# Side-chain swaps in an antibody Fv against *Paramecium* acylphosphatase

## Starting design and how it sits

The target is acylphosphatase from *Paramecium*, a small enzyme of a family that hydrolyzes acyl phosphates. The binder is an antibody Fv, with heavy chain HC and light chain LC. Residues marked HC or LC belong to the binder and all others to the target; numbering is sequential along each chain.

Target sequence: MIKKYFSFDFQVIGKVQGVFFRKFTKEQGTNLGLVGWVENQKDGSVKGVAQGDQKKCEEMIHWLSNVGSPKSKIEKMIKTNEREIDKLQYKDFSVRDDKKQK

Starting design: VH: QVQLQQSGPELVRPGVSVKISCKGSGHDSDFYFSHWVRQSHVKSLEWIGVIAFNLGNTNYNQRFKGKATMTVDKSSSTAYLELARLTSEDSAIYYCSRLEFYSFGQKVYWGQGTTLTVSS VL: DIMLTQSPLSLPVSLGDQASISCRSSQGLNDGTVVNYYEWYLQKPGQSPKLLIYKISNRASGVPDRFSGSGSGTDFILKISRVEAEDLGVYYCFQARSQRFTFGGGTKLEIK

All structures here are modelled, and every effect on binding is a prediction drawn from them, not a measurement.

The starting design lies across two helices and a neighboring strand. On the helices, HC F33 packs on E59, H62, W63 and V67, HC F101 packs on E58, E59 and H62, and HC N54 hydrogen-bonds to Q28. HC E100 forms a salt bridge with K55. The light chain covers the strand: the backbones of LC T33 and LC V35 pair with those of K79 and M77. LC Y37 reaches back to H62, while LC S98, LC Q99 and LC F101 occupy the region around N66, I74 and E75.

## LC T33N

This swap is in CDR-L1, where LC T33 pairs with K79 through its backbone and packs on T80. If T33N is engineered into LC, the target is predicted to find it a more or less unchanged partner, so the starting design remains the best design so far. LC N33 keeps both contacts. Threonine and asparagine are both small and polar, which probably explains the small effect.

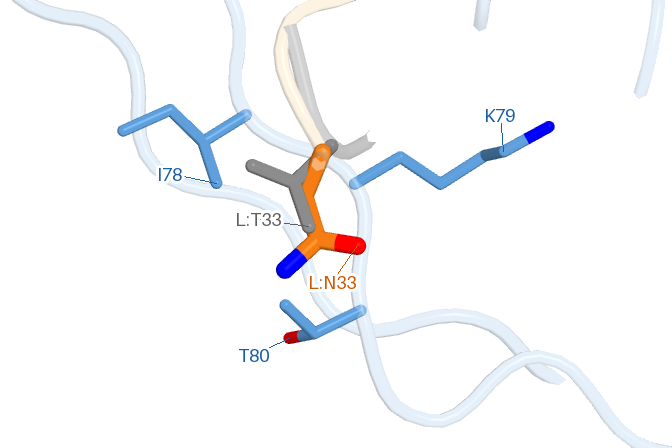
LC T33N beside I78, K79 and T80, with the old side chain in gray, the new one in orange and the target's residues in blue. These views use one predicted model apiece and draw its polar contacts as dashes; the text follows the consensus of the predictions, so the two can differ.

## LC T33N with LC S98G

T33N returns, joined by a CDR-L3 swap. LC S98 packs on I74 and E75, and its side chain hydrogen-bonds to the backbone of E75. So, the double mutant versus the best design so far: the mutant is predicted to bind tighter, and it becomes the new best.

LC G98 now hydrogen-bonds to N66 through its own backbone. Next to it, LC Q99 shifts its backbone pairing from S65 to I74 and no longer packs on N66. As T33N alone changes little, the gain traces to S98G, either by itself or in combination with N33. Glycine, having no side chain, probably lets the loop settle into this new bonding pattern.

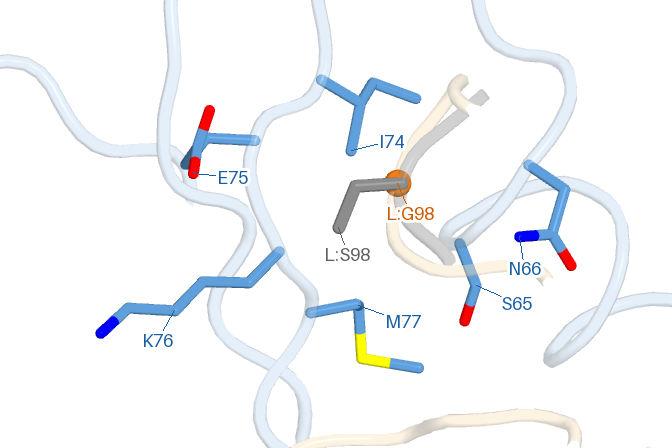
LC S98G with the surrounding residues S65, N66, I74, E75, K76 and M77.

## LC V35N

LC V35, in CDR-L1, packs on I61, S65, M77 and K79 and pairs with the backbone of M77. Following V35N, predicted binding to the target is essentially unaltered, and the best design so far stays in place. LC N35 keeps the backbone pairing and the packing on M77, gives up the packing on I61, and adds hydrogen bonds to S65 and K79. The new polar contacts probably make up for the lost hydrophobic ones.

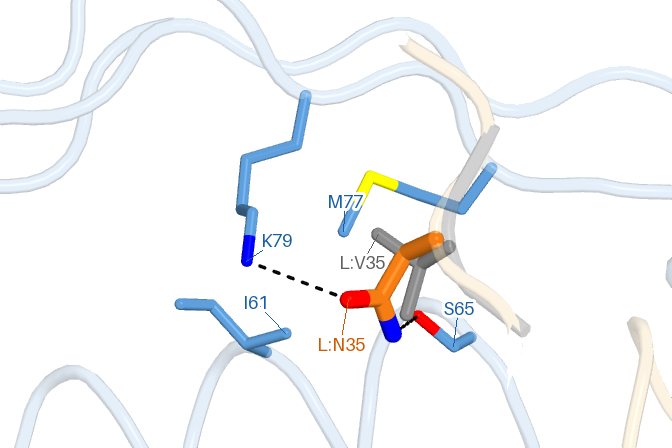
LC V35N with I61, S65, M77 and K79.

## HC Y32F with HC N57D

HC Y32, in CDR-H1, has no lasting contact with the target. HC N57, in CDR-H2, packs on F24 and P70, and its side chain hydrogen-bonds to the backbone of G68. Note re Y32F with N57D: the pair is predicted to weaken affinity for the target severely, and it is not carried forward.

The model gives no reliable placement for this mutant, so its new contacts cannot be read. The negative charge introduced at position 57 is a plausible cause, but Y32F is not tested apart from it.

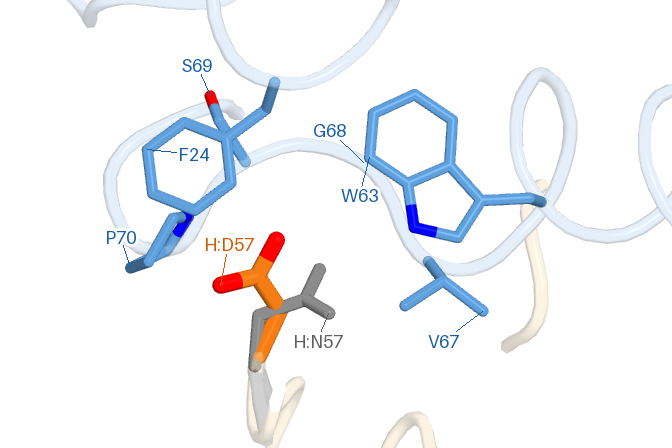
HC N57D, with the mutant laid onto the earlier design's pose, near F24, W63, V67, G68, S69 and P70.

## HC S103P

HC S103 sits in CDR-H3 and only grazes Q54. If S103P is engineered into HC, the target is expected to find it about as good a partner as before, and the best design so far stands. HC P103 makes the same glancing contact, so there is little at this position for the swap to disturb.

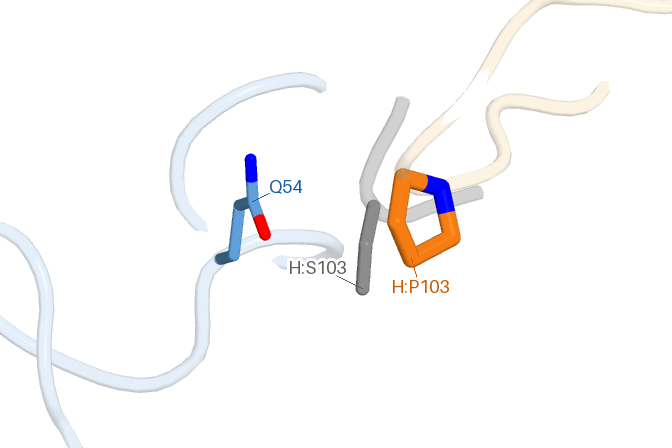
HC S103P beside Q54.

## LC V34M with LC Q99H

LC V34 packs on K76. LC Q99 is far busier: its side chain hydrogen-bonds to S72 and to the backbones of V67, S72 and I74, it packs on K73 and I74, and its backbone pairs with I74. So, the double mutant versus the best design so far: the two are predicted to bind about the same, and the mutant is set aside.

LC M34 still packs on K76. LC H99 loses the bonds to S72 but keeps those to V67 and I74, and adds packing on N66. Elsewhere, HC N57 lets go of G68 and P70. Histidine, also polar, probably replaces enough of glutamine's role to hold the balance.

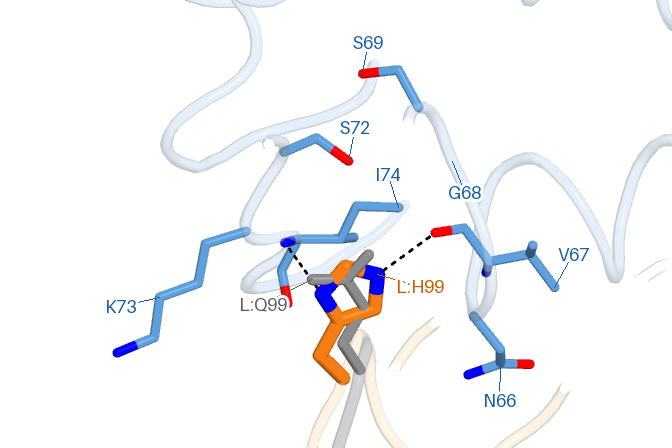
LC Q99H among N66, V67, G68, S69, S72, K73 and I74.

## LC L29D

LC L29, in CDR-L1, has no lasting contact with the target. Following L29D, predicted binding to the target is enhanced, and this mutant becomes the best design so far.

LC D29 makes no lasting contact either. The visible change is at LC R97, which now forms a salt bridge with E75 and a side-chain hydrogen bond to that residue's backbone. These bonds may account for the gain, but the contacts do not show why a swap at position 29 would bring them about.

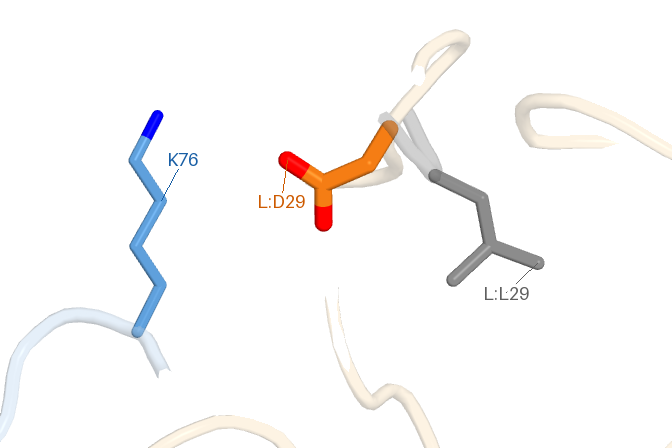
LC L29D, with K76 the nearest target residue drawn.

## HC F101Y with LC G98H

HC F101 packs on E58, E59 and H62, and LC G98 holds N66 through its backbone. Note re F101Y with G98H: the pair is predicted to weaken affinity for the target by a large margin, so the best design so far is retained.

HC Y101 keeps all its predecessor's packing. LC H98 turns to E75, packing on it and bonding to its backbone, while the bond to N66 disappears and LC R97 loses both its links to E75. New salt bridges, HC E100 to K55 and LC D29 to K76, evidently do not compensate. The bulkier histidine may displace LC R97, though the part played by F101Y remains open.

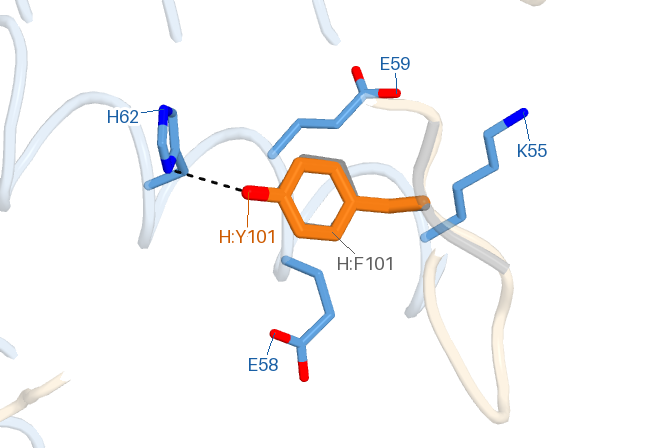
HC F101Y with K55, E58, E59 and H62.

## LC Y37V with LC G98N

LC Y37 packs on H62 and N66, and LC G98 again supplies its backbone bond to N66. If Y37V and G98N are engineered into LC together, the target is predicted to find the result a much looser partner, and neither swap is kept. No trustworthy pose emerges, so the new contacts are unknown. Valine offers less surface than tyrosine and no aromatic ring, which may matter beside H62, but the two swaps cannot be told apart.

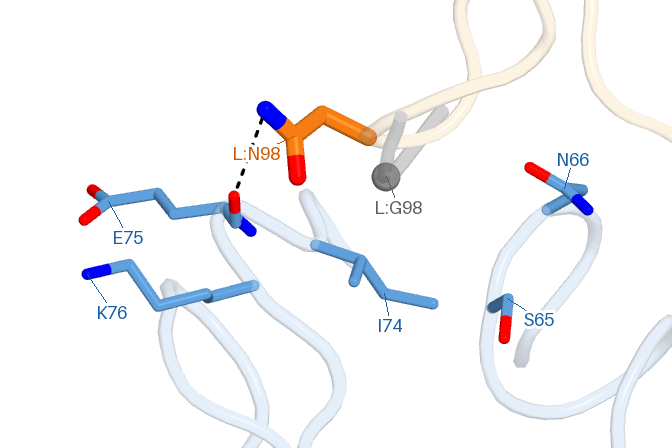
LC G98N near S65, N66, I74, E75 and K76.

## HC D30Y with HC F104A

HC D30 packs on K55 and forms a salt bridge with it; HC F104 packs on Q54. So, the double mutant versus the best design so far: they are predicted to bind about equally, and the best design does not change. Neither HC Y30 nor HC A104 has a lasting contact, and LC Q99 loses its bond to the S72 side chain. The contacts given up probably contribute little here, unless the two swaps offset each other.

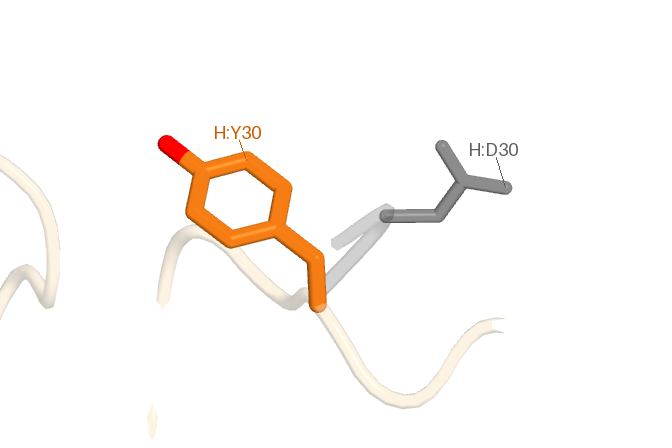
HC D30Y, with the old binder laid onto the new pose and no target residue close enough to be drawn.

## HC F101Y with LC Y37G

F101Y reappears, now with a glycine in place of LC Y37, whose ring packs on H62 and N66. Following F101Y and Y37G, predicted binding to the target is sharply reduced, and the best design so far holds.

HC Y101 once more retains the packing on E58, E59 and H62, whereas LC G37 touches nothing. HC L99 also loses H62, HC N57 loses P70, and LC V35 exchanges S65 for K79. A new backbone bond from HC S103 to Q54 and a salt bridge from LC D29 to K76 do not rescue the mutant. Loss of the tyrosine's bulk is the likelier cause, but F101Y may contribute.

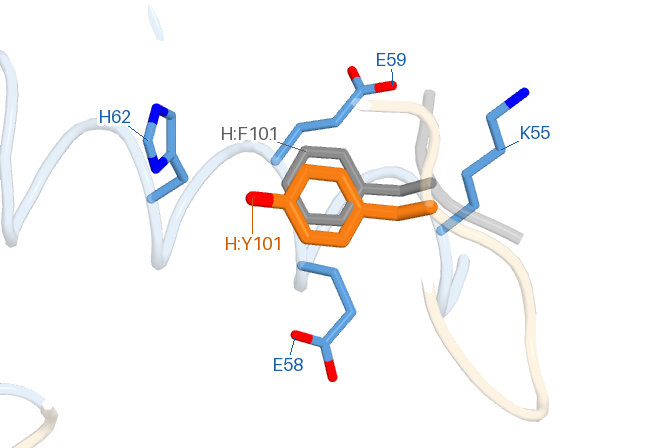
HC F101Y, paired here with LC Y37G, beside K55, E58, E59 and H62.

## HC S103T with LC F101N

HC S103 still only brushes Q54, and LC F101 packs on N66. Note re S103T with F101N: the pair is predicted to improve affinity for the target, and both swaps are carried forward in the new best design.

HC T103 touches Q54 as lightly as serine did. LC N101 replaces packing with a hydrogen bond to N66, a polar match that may underlie the gain. It comes despite the loss of contacts from HC N57 to P70, LC V35 to I61 and LC Q99 to the backbone of S72. The two swaps are not tested separately.

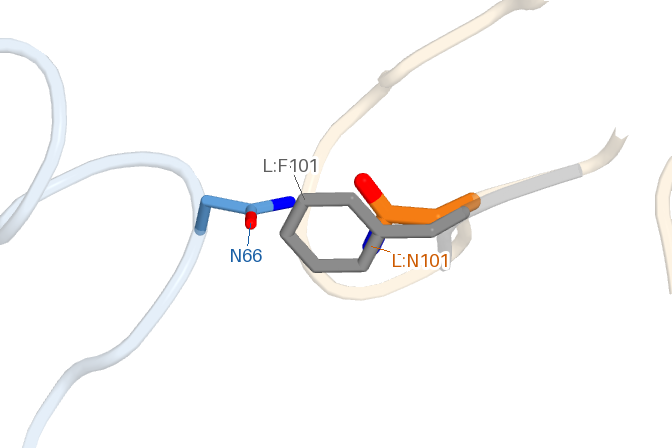
LC F101N facing N66.

## HC F53N with HC F101L

HC F53, in CDR-H2, has no lasting contact, while HC F101 packs on E58, E59 and H62. If F53N and F101L are engineered into HC, the target is predicted to find the result a tighter partner, and this mutant becomes the best design so far.

HC N53 still touches nothing. HC L101 keeps the full packing and adds a backbone hydrogen bond to K55, and HC N54 now bonds to and packs on N31. Against this, HC F33 loses E59, HC N57 loses its bond to the backbone of G68, and HC D30 comes near the like-charged E59. The new bonds may outweigh these costs, but the credit cannot be divided between the swaps.

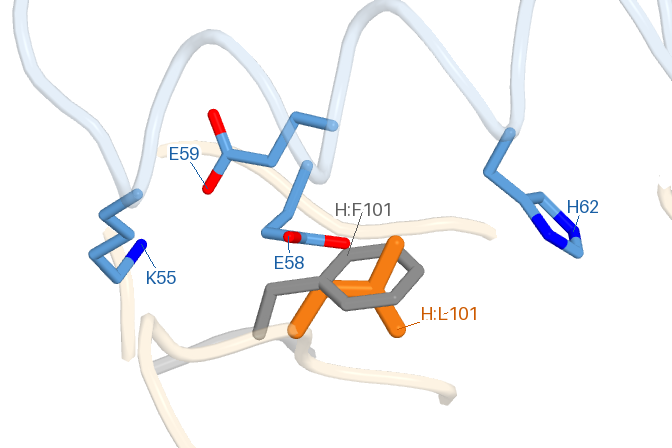
HC F101L with K55, E58, E59 and H62.

## HC D30E with HC T103H

HC D30 now forms a salt bridge with K56 while lying close to E59, and HC T103 packs on Q54. So, the double mutant versus the best design so far: the two are predicted to bind about the same, and the best design is kept. HC E30 loses the salt bridge, while HC H103 keeps its packing and adds a hydrogen bond to Q54. One change may offset the other.

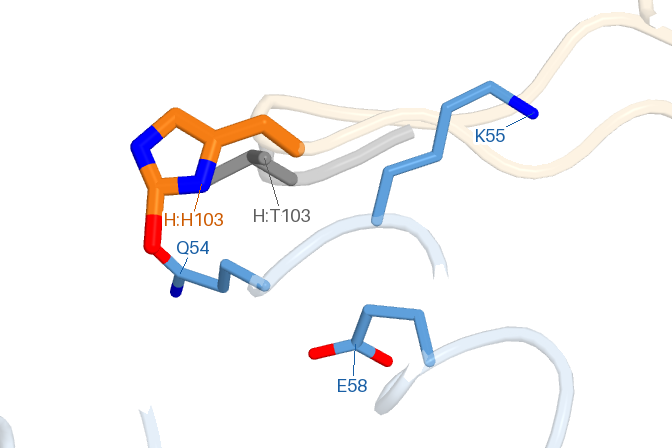
HC T103H with Q54, K55 and E58.

## HC N54S

HC N54 hydrogen-bonds to Q28 and N31 and packs on N31. Following N54S, predicted binding to the target is roughly unaltered, and the swap is not adopted. HC S54 keeps the bond to Q28 but loses N31, and HC N57 drops its bond to and packing on W63. The contacts alone would suggest a loss, so they do not explain this result.

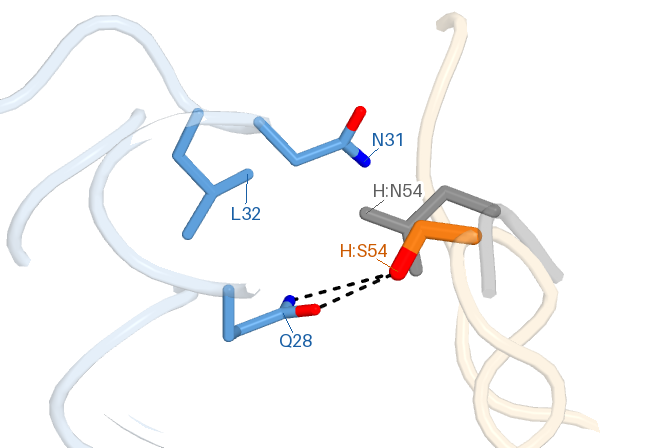
HC N54S with Q28, N31 and L32.

## HC D30N with HC F33K

HC D30 bridges to K56, and HC F33 packs on H62, W63 and V67. Note re D30N with F33K: the pair is predicted to weaken affinity for the target drastically, and the best design so far remains. No dependable pose is available to show the new contacts. Other swaps at HC 30 cost little, so F33K is the stronger suspect: a charged lysine is poorly suited to packing against W63 and V67.

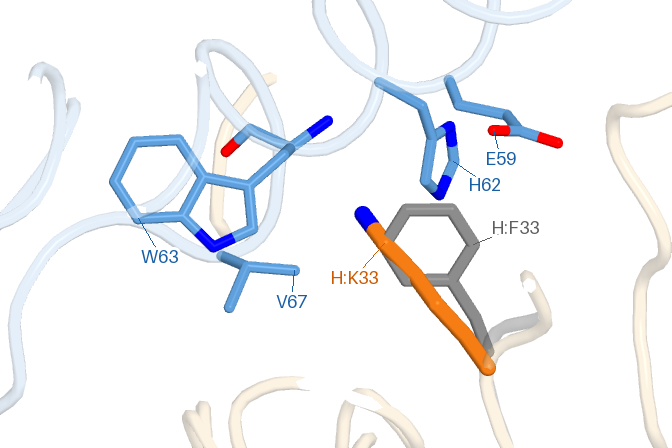
HC F33K, with the mutant laid onto the earlier design's pose, near E59, H62, W63 and V67.

## HC F33G with HC L101I

The same phenylalanine is replaced by glycine, alongside a swap at HC L101, which packs on E58, E59 and H62 and bonds to K55 through its backbone. If F33G and L101I are engineered into HC, the target is predicted to find the result a far looser partner, and neither is retained. The pose is again too uncertain to read. Glycine removes the whole aromatic side chain, a likely cause, though L101I is not cleared.

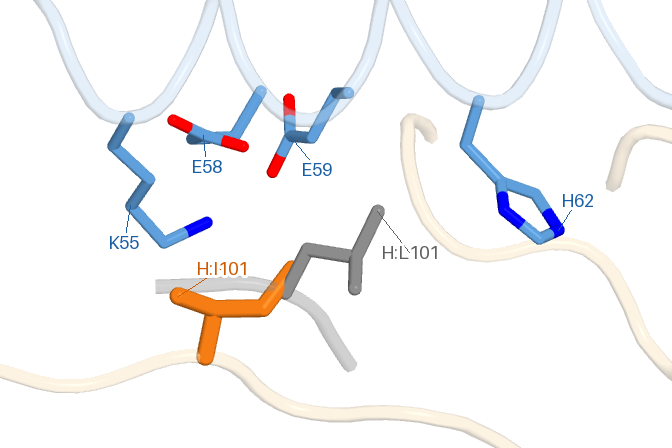
HC L101I, with the mutant laid onto the earlier design's pose, near K55, E58, E59 and H62.

## HC N57L

HC N57 packs on F24 and W63 and hydrogen-bonds to W63. So, the N57L mutant versus the best design so far: they are predicted to bind about the same, and asparagine stays. HC L57 loses the hydrogen bond but packs on F24, W63 and P70, and HC T103 gains a bond to the backbone of K55. Leucine's hydrophobic packing probably makes up for the lost polarity.

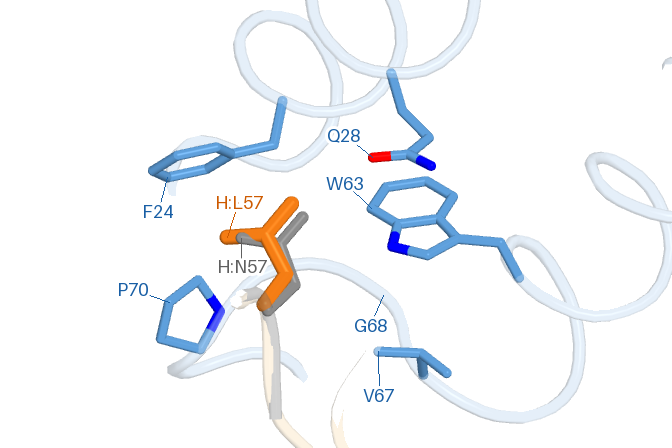
HC N57L with F24, Q28, W63, V67, G68 and P70.

## The best design overall

The overall best is the mutant that introduced HC F53N and HC F101L. It also carries HC S103T and LC L29D, T33N, S98G and F101N. Its predicted binding is far stronger than that of the starting design, and its modelled interface is confident.

Final design: VH: QVQLQQSGPELVRPGVSVKISCKGSGHDSDFYFSHWVRQSHVKSLEWIGVIANNLGNTNYNQRFKGKATMTVDKSSSTAYLELARLTSEDSAIYYCSRLELYTFGQKVYWGQGTTLTVSS VL: DIMLTQSPLSLPVSLGDQASISCRSSQGDNDGNVVNYYEWYLQKPGQSPKLLIYKISNRASGVPDRFSGSGSGTDFILKISRVEAEDLGVYYCFQARGQRNTFGGGTKLEIK

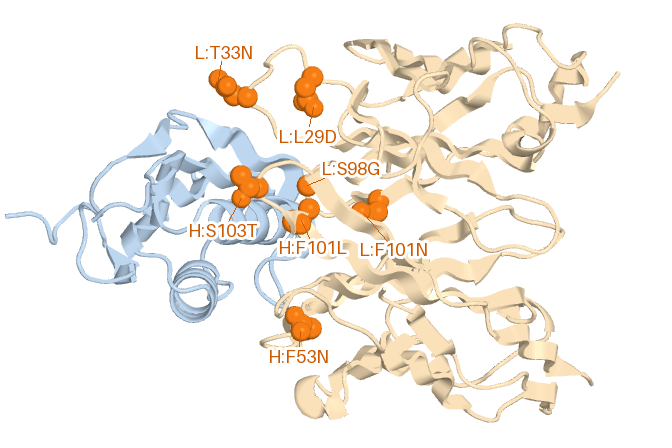
The whole final complex, with the target in pale blue, the binder in pale orange and the side chains that differ from the start as orange spheres.

## What this target wants from a binder

On the helices, the predictions favor an aromatic side chain at HC 33, against H62, W63 and V67; both mutants lacking it fare far worse, though each carries a second swap. They also favor a hydrophobic residue at HC 101, with leucine arriving in a winning pair. Tyrosine and isoleucine there appear only in losing pairs, so their own effect is unsettled. LC Y37 is best kept, since valine and glycine both coincide with large predicted losses, again in pairs.

Along the strand, the predictions favor glycine at LC 98, where its backbone can bond to N66. Histidine and asparagine there occur only in much weaker pairs. Asparagine at LC 101 offers N66 a polar partner, and arginine at LC 97 suits the acidic E75. Aspartate at LC 29 helps on its own, for reasons the contacts leave unclear.

Other positions are forgiving. HC 54 accepts serine, LC 35 accepts asparagine, and HC 57 accepts leucine, although aspartate at HC 57 belongs to a failed pair. HC 103 tolerates several side chains, and HC 30 tolerates at least glutamate and tyrosine in the pairs tried. The main things to avoid are charge or an empty space where HC F33 packs, loss of the ring at LC 37, and a side chain at LC 98.